Substitutions in a minibinder against the copper chaperone PCu(A)C

The target is the copper chaperone PCu(A)C from Pseudoalteromonas xiamenensis, possibly one domain of the full protein.

Target sequence: MFTRLFSLISLGFFTCTSFAHQGHEHEHHTDTVEAISVSHAWVREWLPGTPSTSAYFMVSNQDHHAAKLVKATVEGVGRVEMHEHIHADGMMKMQQVESVEVAPESTLAFQPGGFHLMLFEPAKPIKKGDSLKLTLYFADGDRVFTMADVKSVMEQESSHQHHH

Starting minibinder sequence: EEKVFSYKIPGSNKSFTIKASIKEEDGKKYRRFKITIYDNGKVVDTPYVEMPYKDLIYIHMIIEIILQYFDLSKEEVIKVLEFLKKQ

Co-folded model of the target and the binder:
Amino acid sequence: MFTRLFSLISLGFFTCTSFAHQGHEHEHHTDTVEAISVSHAWVREWLPGTPSTSAYFMVSNQDHHAAKLVKATVEGVGRVEMHEHIHADGMMKMQQVESVEVAPESTLAFQPGGFHLMLFEPAKPIKKGDSLKLTLYFADGDRVFTMADVKSVMEQESSHQHHH
Amino acid sequence: EEKVFSYKIPGSNKSFTIKASIKEEDGKKYRRFKITIYDNGKVVDTPYVEMPYKDLIYIHMIIEIILQYFDLSKEEVIKVLEFLKKQ
Repeated sequence: MFTRLFSLISLGFFTCTSFAHQGHEHEHHTDTVEAISVSHAWVREWLPGTPSTSAYFMVSNQDHHAAKLVKATVEGVGRVEMHEHIHADGMMKMQQVESVEVAPESTLAFQPGGFHLMLFEPAKPIKKGDSLKLTLYFADGDRVFTMADVKSVMEQESSHQHHH
Repeated sequence: EEKVFSYKIPGSNKSFTIKASIKEEDGKKYRRFKITIYDNGKVVDTPYVEMPYKDLIYIHMIIEIILQYFDLSKEEVIKVLEFLKKQ
């Protein structure tokens, strides 16, 4: 003699399945532990009505061989170029470069007044507080990535700065 | 012909000018911006920025240079941008 129990109607669950697509970038293919690393990455928020902005980072090469940076990408940005400031006779000229060498056992900074990324054609508005994947591509096929914070140099918070 | 923007930071001894001109070299046109930085009426620095005559691809770098010397408000940055976009 079996108990009479009403079956509960189960609510349909959405299957959270089928995100089979993975990122296809391979991280660190070298036989050596973390020979190349990237850090301190940030993107300057676009100024109103301007077509481009800059991004910056530090890249460290702990290998005994020079590393040749040949390309960078930024999430949500349609075109990224590497540029260098050239100082001559009190003039600052900017030019695009096809590659940047990182000397053995050294750190190279992409910083204001030096090397920088130029970012063009954002797919959507990019604003202060966003975090974007920055990927660096090396001539030997190595790839490294980090997250780049979007920052405004027009900071609206009541924070003090050094003035020179 | 050159065009000049001048700005004195309210409540400050600091000011700057931006002098915009067009330069032709080897059949190509460039925008040239001379920035003069003043503190207490004395010139502190005179950086130059050149960019191709076409689109305003380096305007943000001019703002970045000025921000190295001044703590500009958003409204002040917009004033400078409006001048630069007219050049």

All structures and outcomes below reflect a computer model's view of the interface, and none is a laboratory measurement.

The first mutant, Y48T+L67G+L81V, is predicted to be neutral relative to the starting design. Threonine at binder strand position 48 preserves the contact with target M91 and the hydrogen bonding to target M92, which involves only backbone atoms. On the binder's helices, G67 gives up leucine's contact with target V153, and V81 only grazes target L47 and T50, whereas L81 rested against L47 and P48. These losses seem tolerable in this combination. The starting design remains the current lead.

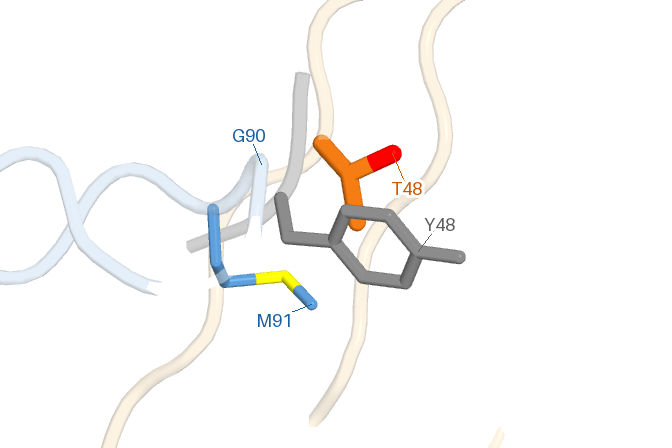
Y48T beside target G90 and M91, with the old side chain in gray, the new one in orange and target residues in blue. The close-ups each come from a single predicted structure, whose polar contacts are dashed; the text goes by what most predictions agree on, which may be fewer bonds.

H60D+L67F+L81I ranks worse. In the current lead, H60 on the binder's first helix lies against target R44, T53 and M118 and hydrogen bonds to target S54. The mutant cannot be placed reliably on the target, so its new contacts are unknown. Replacing a well-connected ring with a short acid is a plausible cause, but the three substitutions cannot be separated here.

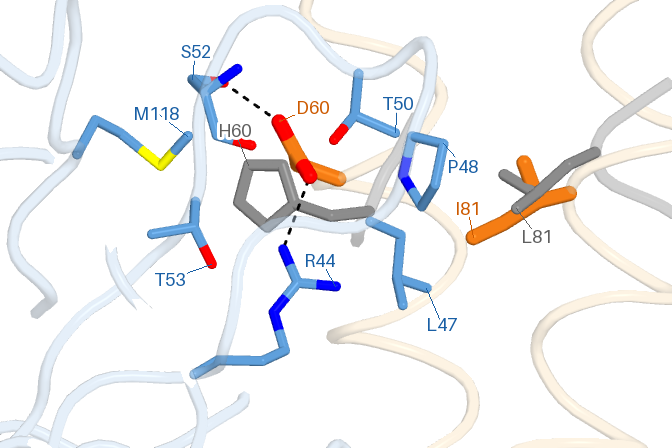
H60D and L81I, shown with target R44, L47, P48, T50, S52, T53 and M118.

The calculation disfavors L56Y+L67D. Tyrosine at binder position 56, in the first helix, settles against target P51, which leucine only brushed. However, D67 makes no lasting contact where leucine met target V153, and binder E50 loses its contact with target M91. A carboxylate is a poor partner for valine, which may outweigh anything gained by the tyrosine.

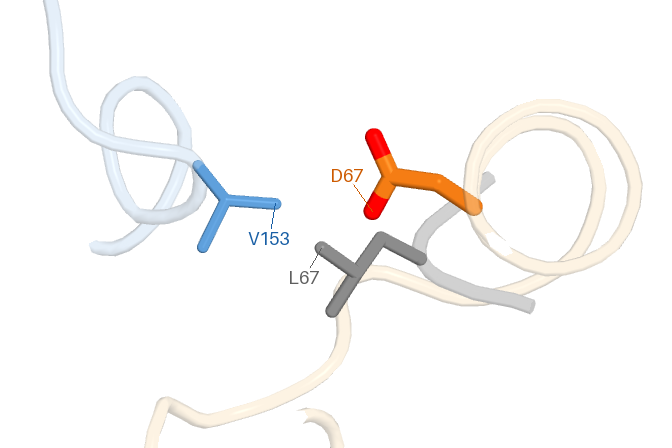
L67D next to target V153.

L81F alone is predicted to be deleterious. Phenylalanine on the binder's second helix keeps leucine's contacts with target L47 and P48 and adds T50, while binder L67 gains target Q156. The contacts do not explain the decline, and they show that touching more of the target need not improve a design.

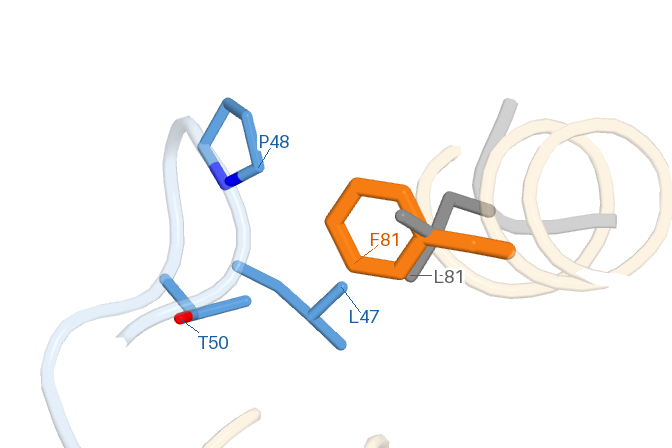
L81F with target L47, P48 and T50.

F70L is predicted to be beneficial and becomes the current lead. Neither side chain at this binder loop position touches the target consistently, but the binder shifts its pose. Binder R32 now meets target M91, and binder E50 forms a backbone hydrogen bond with target M92 and lies against K93. In exchange, binder I57 loses its hydrogen bond to target S52, and binder Y58 loses its hydrogen bond to target H83 and its contact with M94. The benefit is presumably indirect, arising from the new seating of the binder.

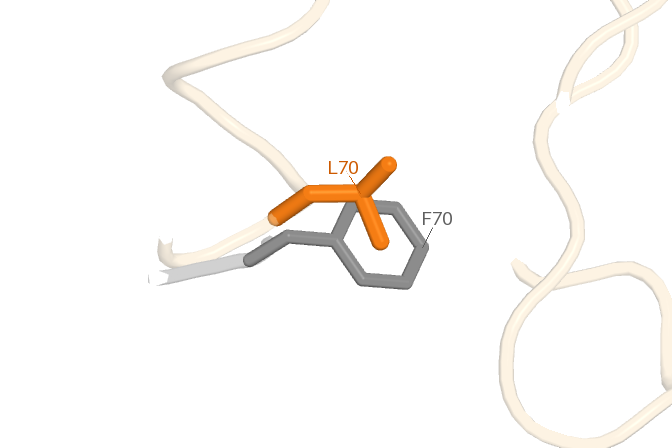
F70L, with no target residue near enough to be drawn.

Made on this new lead, H60F ranks far worse. Binder H60 here hydrogen bonds to target S52 and S54, including the S52 backbone, and nestles against S52, T53 and M118. With phenylalanine, the model finds no dependable arrangement of the complex. The new ring is larger and lacks histidine's hydrogen-bonding nitrogens, suggesting that aromatic character alone cannot satisfy this partly polar site.

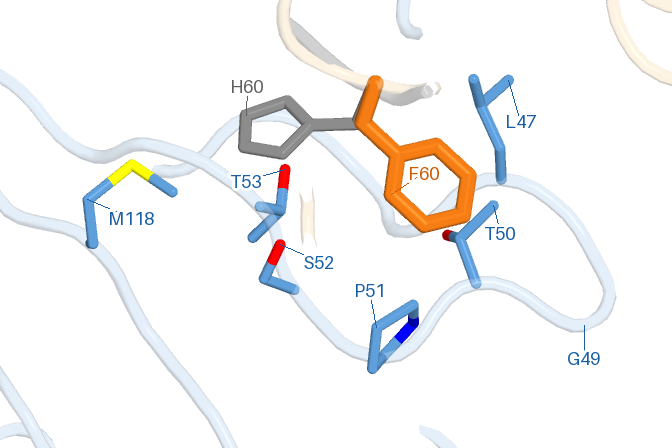
H60F laid onto the earlier design's pose, with target L47, G49, T50, P51, S52, T53 and M118.

H60D, now on its own, is strongly disfavored. Aspartate makes only glancing contact with target R44, S52, T53 and M118, and the hydrogen bonds to the serines disappear. The pose shifts, separating binder R32 from target M91 and binder M51 and P52 from target M94. Together with H60F, this suggests that the site needs both histidine's shape and its hydrogen bonding.

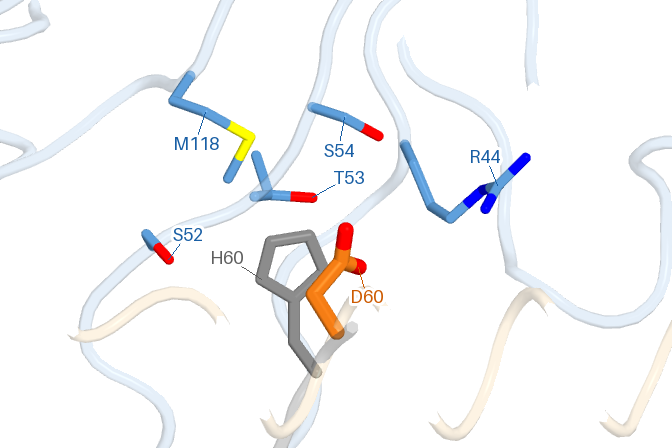
H60D among target R44, S52, T53, S54 and M118.

L56E+V77A is predicted to be helpful, and both substitutions are carried forward. Binder L56 lay against target P51, whereas E56 forms a salt bridge with target R79, makes a backbone hydrogen bond to S52 and contacts F120, though it also approaches the like-charged E121. On the binder's second helix, A77 keeps target V153 and trades M154 for L47.

The surrounding contacts rearrange too. Binder D55 gives up its salt bridge to target R79, and binder K54 moves away from that arginine, easing a likely repulsion. Binder H60 gains a hydrogen bond to the target S54 backbone, binder E64 loses its bond to S54, and binder K74 pairs with target E45. The new glutamate is an appealing explanation, although this mutant does not separate it from A77.

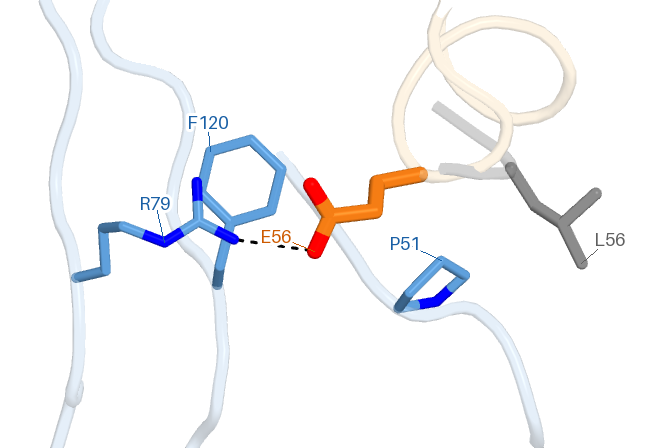
L56E with target P51, R79 and F120.

F5Y+M51V ranks below the current lead. Binder position 5, in the first strand, stays clear of the target with either ring, and V51 in the fifth strand still touches target M94. Elsewhere, binder H60 loses its contact with target S52 and its bond to the S54 backbone, binder M61 trades target M118 for H85, and binder K54 again approaches target R79. The short, branched valine may seat the helix differently, but an effect of Y5 on the fold cannot be excluded.

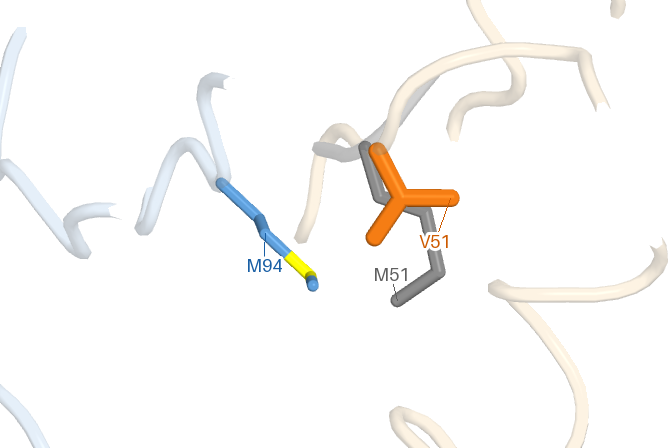
M51V against target M94.

The calculation favors F33M+E50Q+K74S, which becomes the current lead. Binder strand position 33 has no persistent target contact before or after. Binder Q50 keeps the backbone hydrogen bonds to target M92 and M94 but drops the salt bridge and packing with K93. Binder S74 gives up the salt bridge to target E45 and only skims S152, V153 and M154, while binder I78 leaves target P48. These losses do not account for the gain, and no single substitution can be credited, but the abandoned salt bridges appear dispensable in this setting.

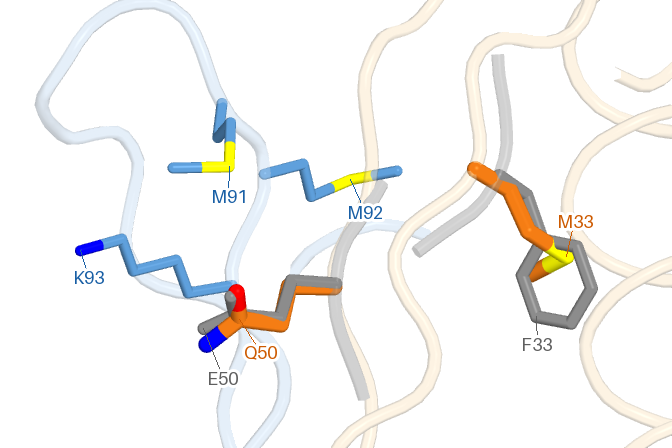
E50Q and F33M, shown with target M91, M92 and K93.

I57Y+M61T+D71I is predicted to be harmless but no better, so it is not kept. In the binder's first helix, Y57 retains target F120, exchanges M118 for H83 and M94, and hydrogen bonds to target E81. The smaller T61 keeps target M94 but loses M118. In the binder's loop, I71 reaches target M154 where aspartate had no regular partner, and binder E56 ends up near the like-charged target E81. Gains and losses may simply cancel.

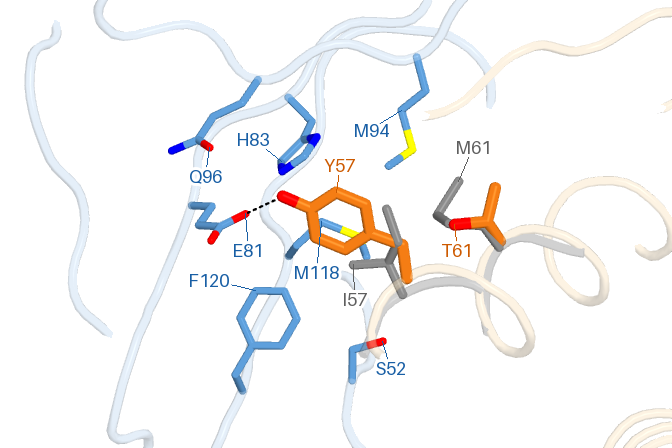
I57Y and M61T with target S52, E81, H83, M94, Q96, M118 and F120.

E56Q is predicted to be strongly deleterious. Binder Q56 still lies against target P51, but the salt bridge to R79, the backbone hydrogen bond to S52 and the contact with F120 all vanish. Because glutamine is nearly the size of glutamate, this single substitution points to the negative charge as what holds this end of the helix in place.

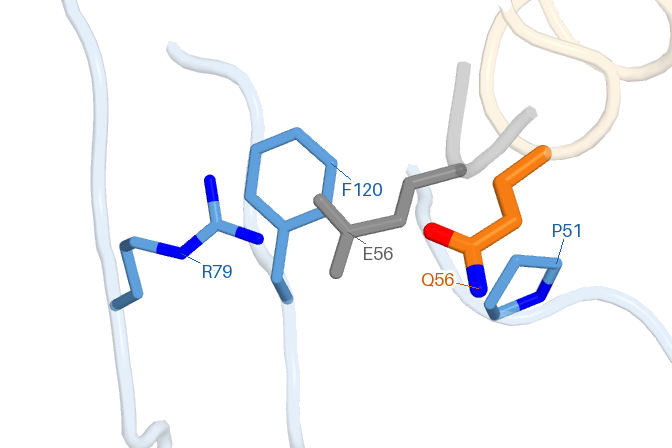
E56Q beside target P51, R79 and F120.

Y48I+L72W is disfavored. Like threonine earlier, isoleucine at binder position 48 maintains the contact with target M91 and the backbone pairing with M92. In the binder's loop, W72 presses against target M154, which leucine scarcely reached. Binder L67 moves from target V153 to M154, and binder K54 nears target R79. Binder H60 loses its contact with target S52 and its bond to the S54 backbone, while binder E64 regains a bond to S54. The bulky tryptophan may displace the helix, though it is not tested alone.

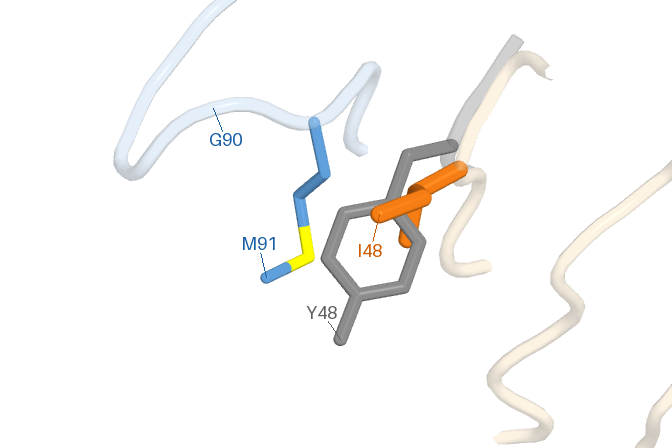
Y48I next to target G90 and M91.

Q68K is predicted to be harmful. Glutamine in the binder's first helix lightly touches target M92, P112 and G113, whereas lysine finds no consistent partner. A charge may be unwelcome beside these uncharged residues, but such faint contacts offer little explanation.

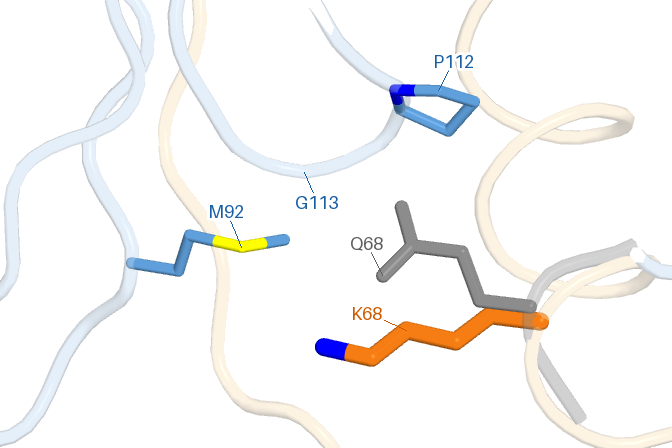
Q68K near target M92, P112 and G113.

R32F+L67F+S74Y ranks far below the current lead. Binder F32 contacts target M91 as arginine did, F67 trades target V153 for M154, and Y74 only grazes target L47, P48 and M154. Binder I78 regains target P48, but binder A77 loses target V153 and binder H60 loses its bond to the target S54 backbone. The large rings at 67 and 74 may prevent the helices from seating closely, although the blame cannot be assigned to any one substitution.

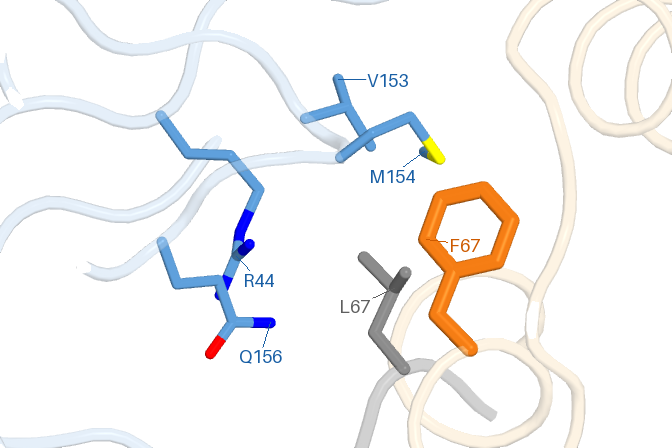
L67F with target R44, V153, M154 and Q156.

The calculation strongly disfavors R32F+E56K. Binder F32 again keeps target M91. Binder K56 retains only a faint contact with target P51, losing glutamate's interactions with S52, R79 and F120, and binder H60 loses its bond to the target S54 backbone. Lysine would be expected to repel R79, which agrees with the result for E56Q, though F32 may also contribute.

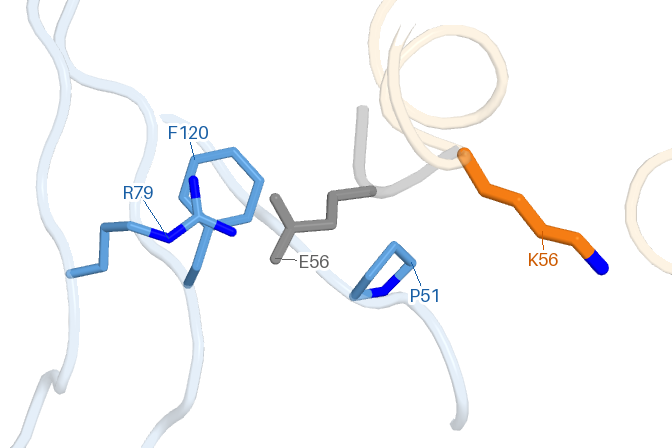
E56K beside target P51, R79 and F120.

The best design overall is F33M+E50Q+L56E+F70L+K74S+V77A. It ranks far better than the starting design, and its interface is predicted with confidence.

Final minibinder sequence: EEKVFSYKIPGSNKSFTIKASIKEEDGKKYRRMKITIYDNGKVVDTPYVQMPYKDEIYIHMIIEIILQYLDLSSEEAIKVLEFLKKQ

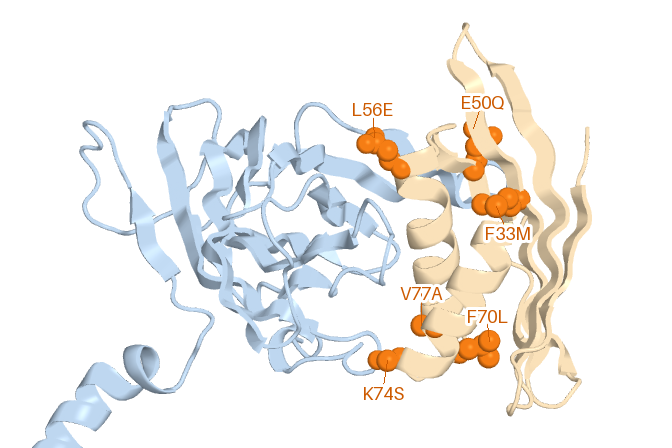
The whole final complex, with the target in pale blue, the binder in pale orange and the side chains that differ from the start as orange spheres.

Against this target, the predictions most clearly favor two residues in the binder's first helix: histidine at 60, fitted against target S52, T53 and M118 and hydrogen bonded to S54, and glutamate at 56, paired with target R79. In the final model, binder K54 and E64 add salt bridges to target E81 and R44, respectively, though neither position is varied.

The favored designs also pair a binder strand with target M92 and M94 through the backbone at positions 48 and 50, and this pairing survives side-chain changes at both. Nonpolar surface surrounds these polar contacts. Binder R32 and Y48 meet target M91, binder M51, P52 and M61 cover target M94, and binder I57 lies on target M118 and F120. Aliphatic side chains suit the remaining patches, with binder I63 and L81 at target L47 and binder L67 and A77 at target V153. Away from the target, leucine is preferred to phenylalanine at binder position 70.

The predictions argue against phenylalanine or aspartate at binder position 60, removing or reversing the charge at 56, lysine at 68 and phenylalanine at 81. Aspartate at 67 and large rings at 67, 72 and 74 are also suspect, although the evidence against them comes only from combined substitutions.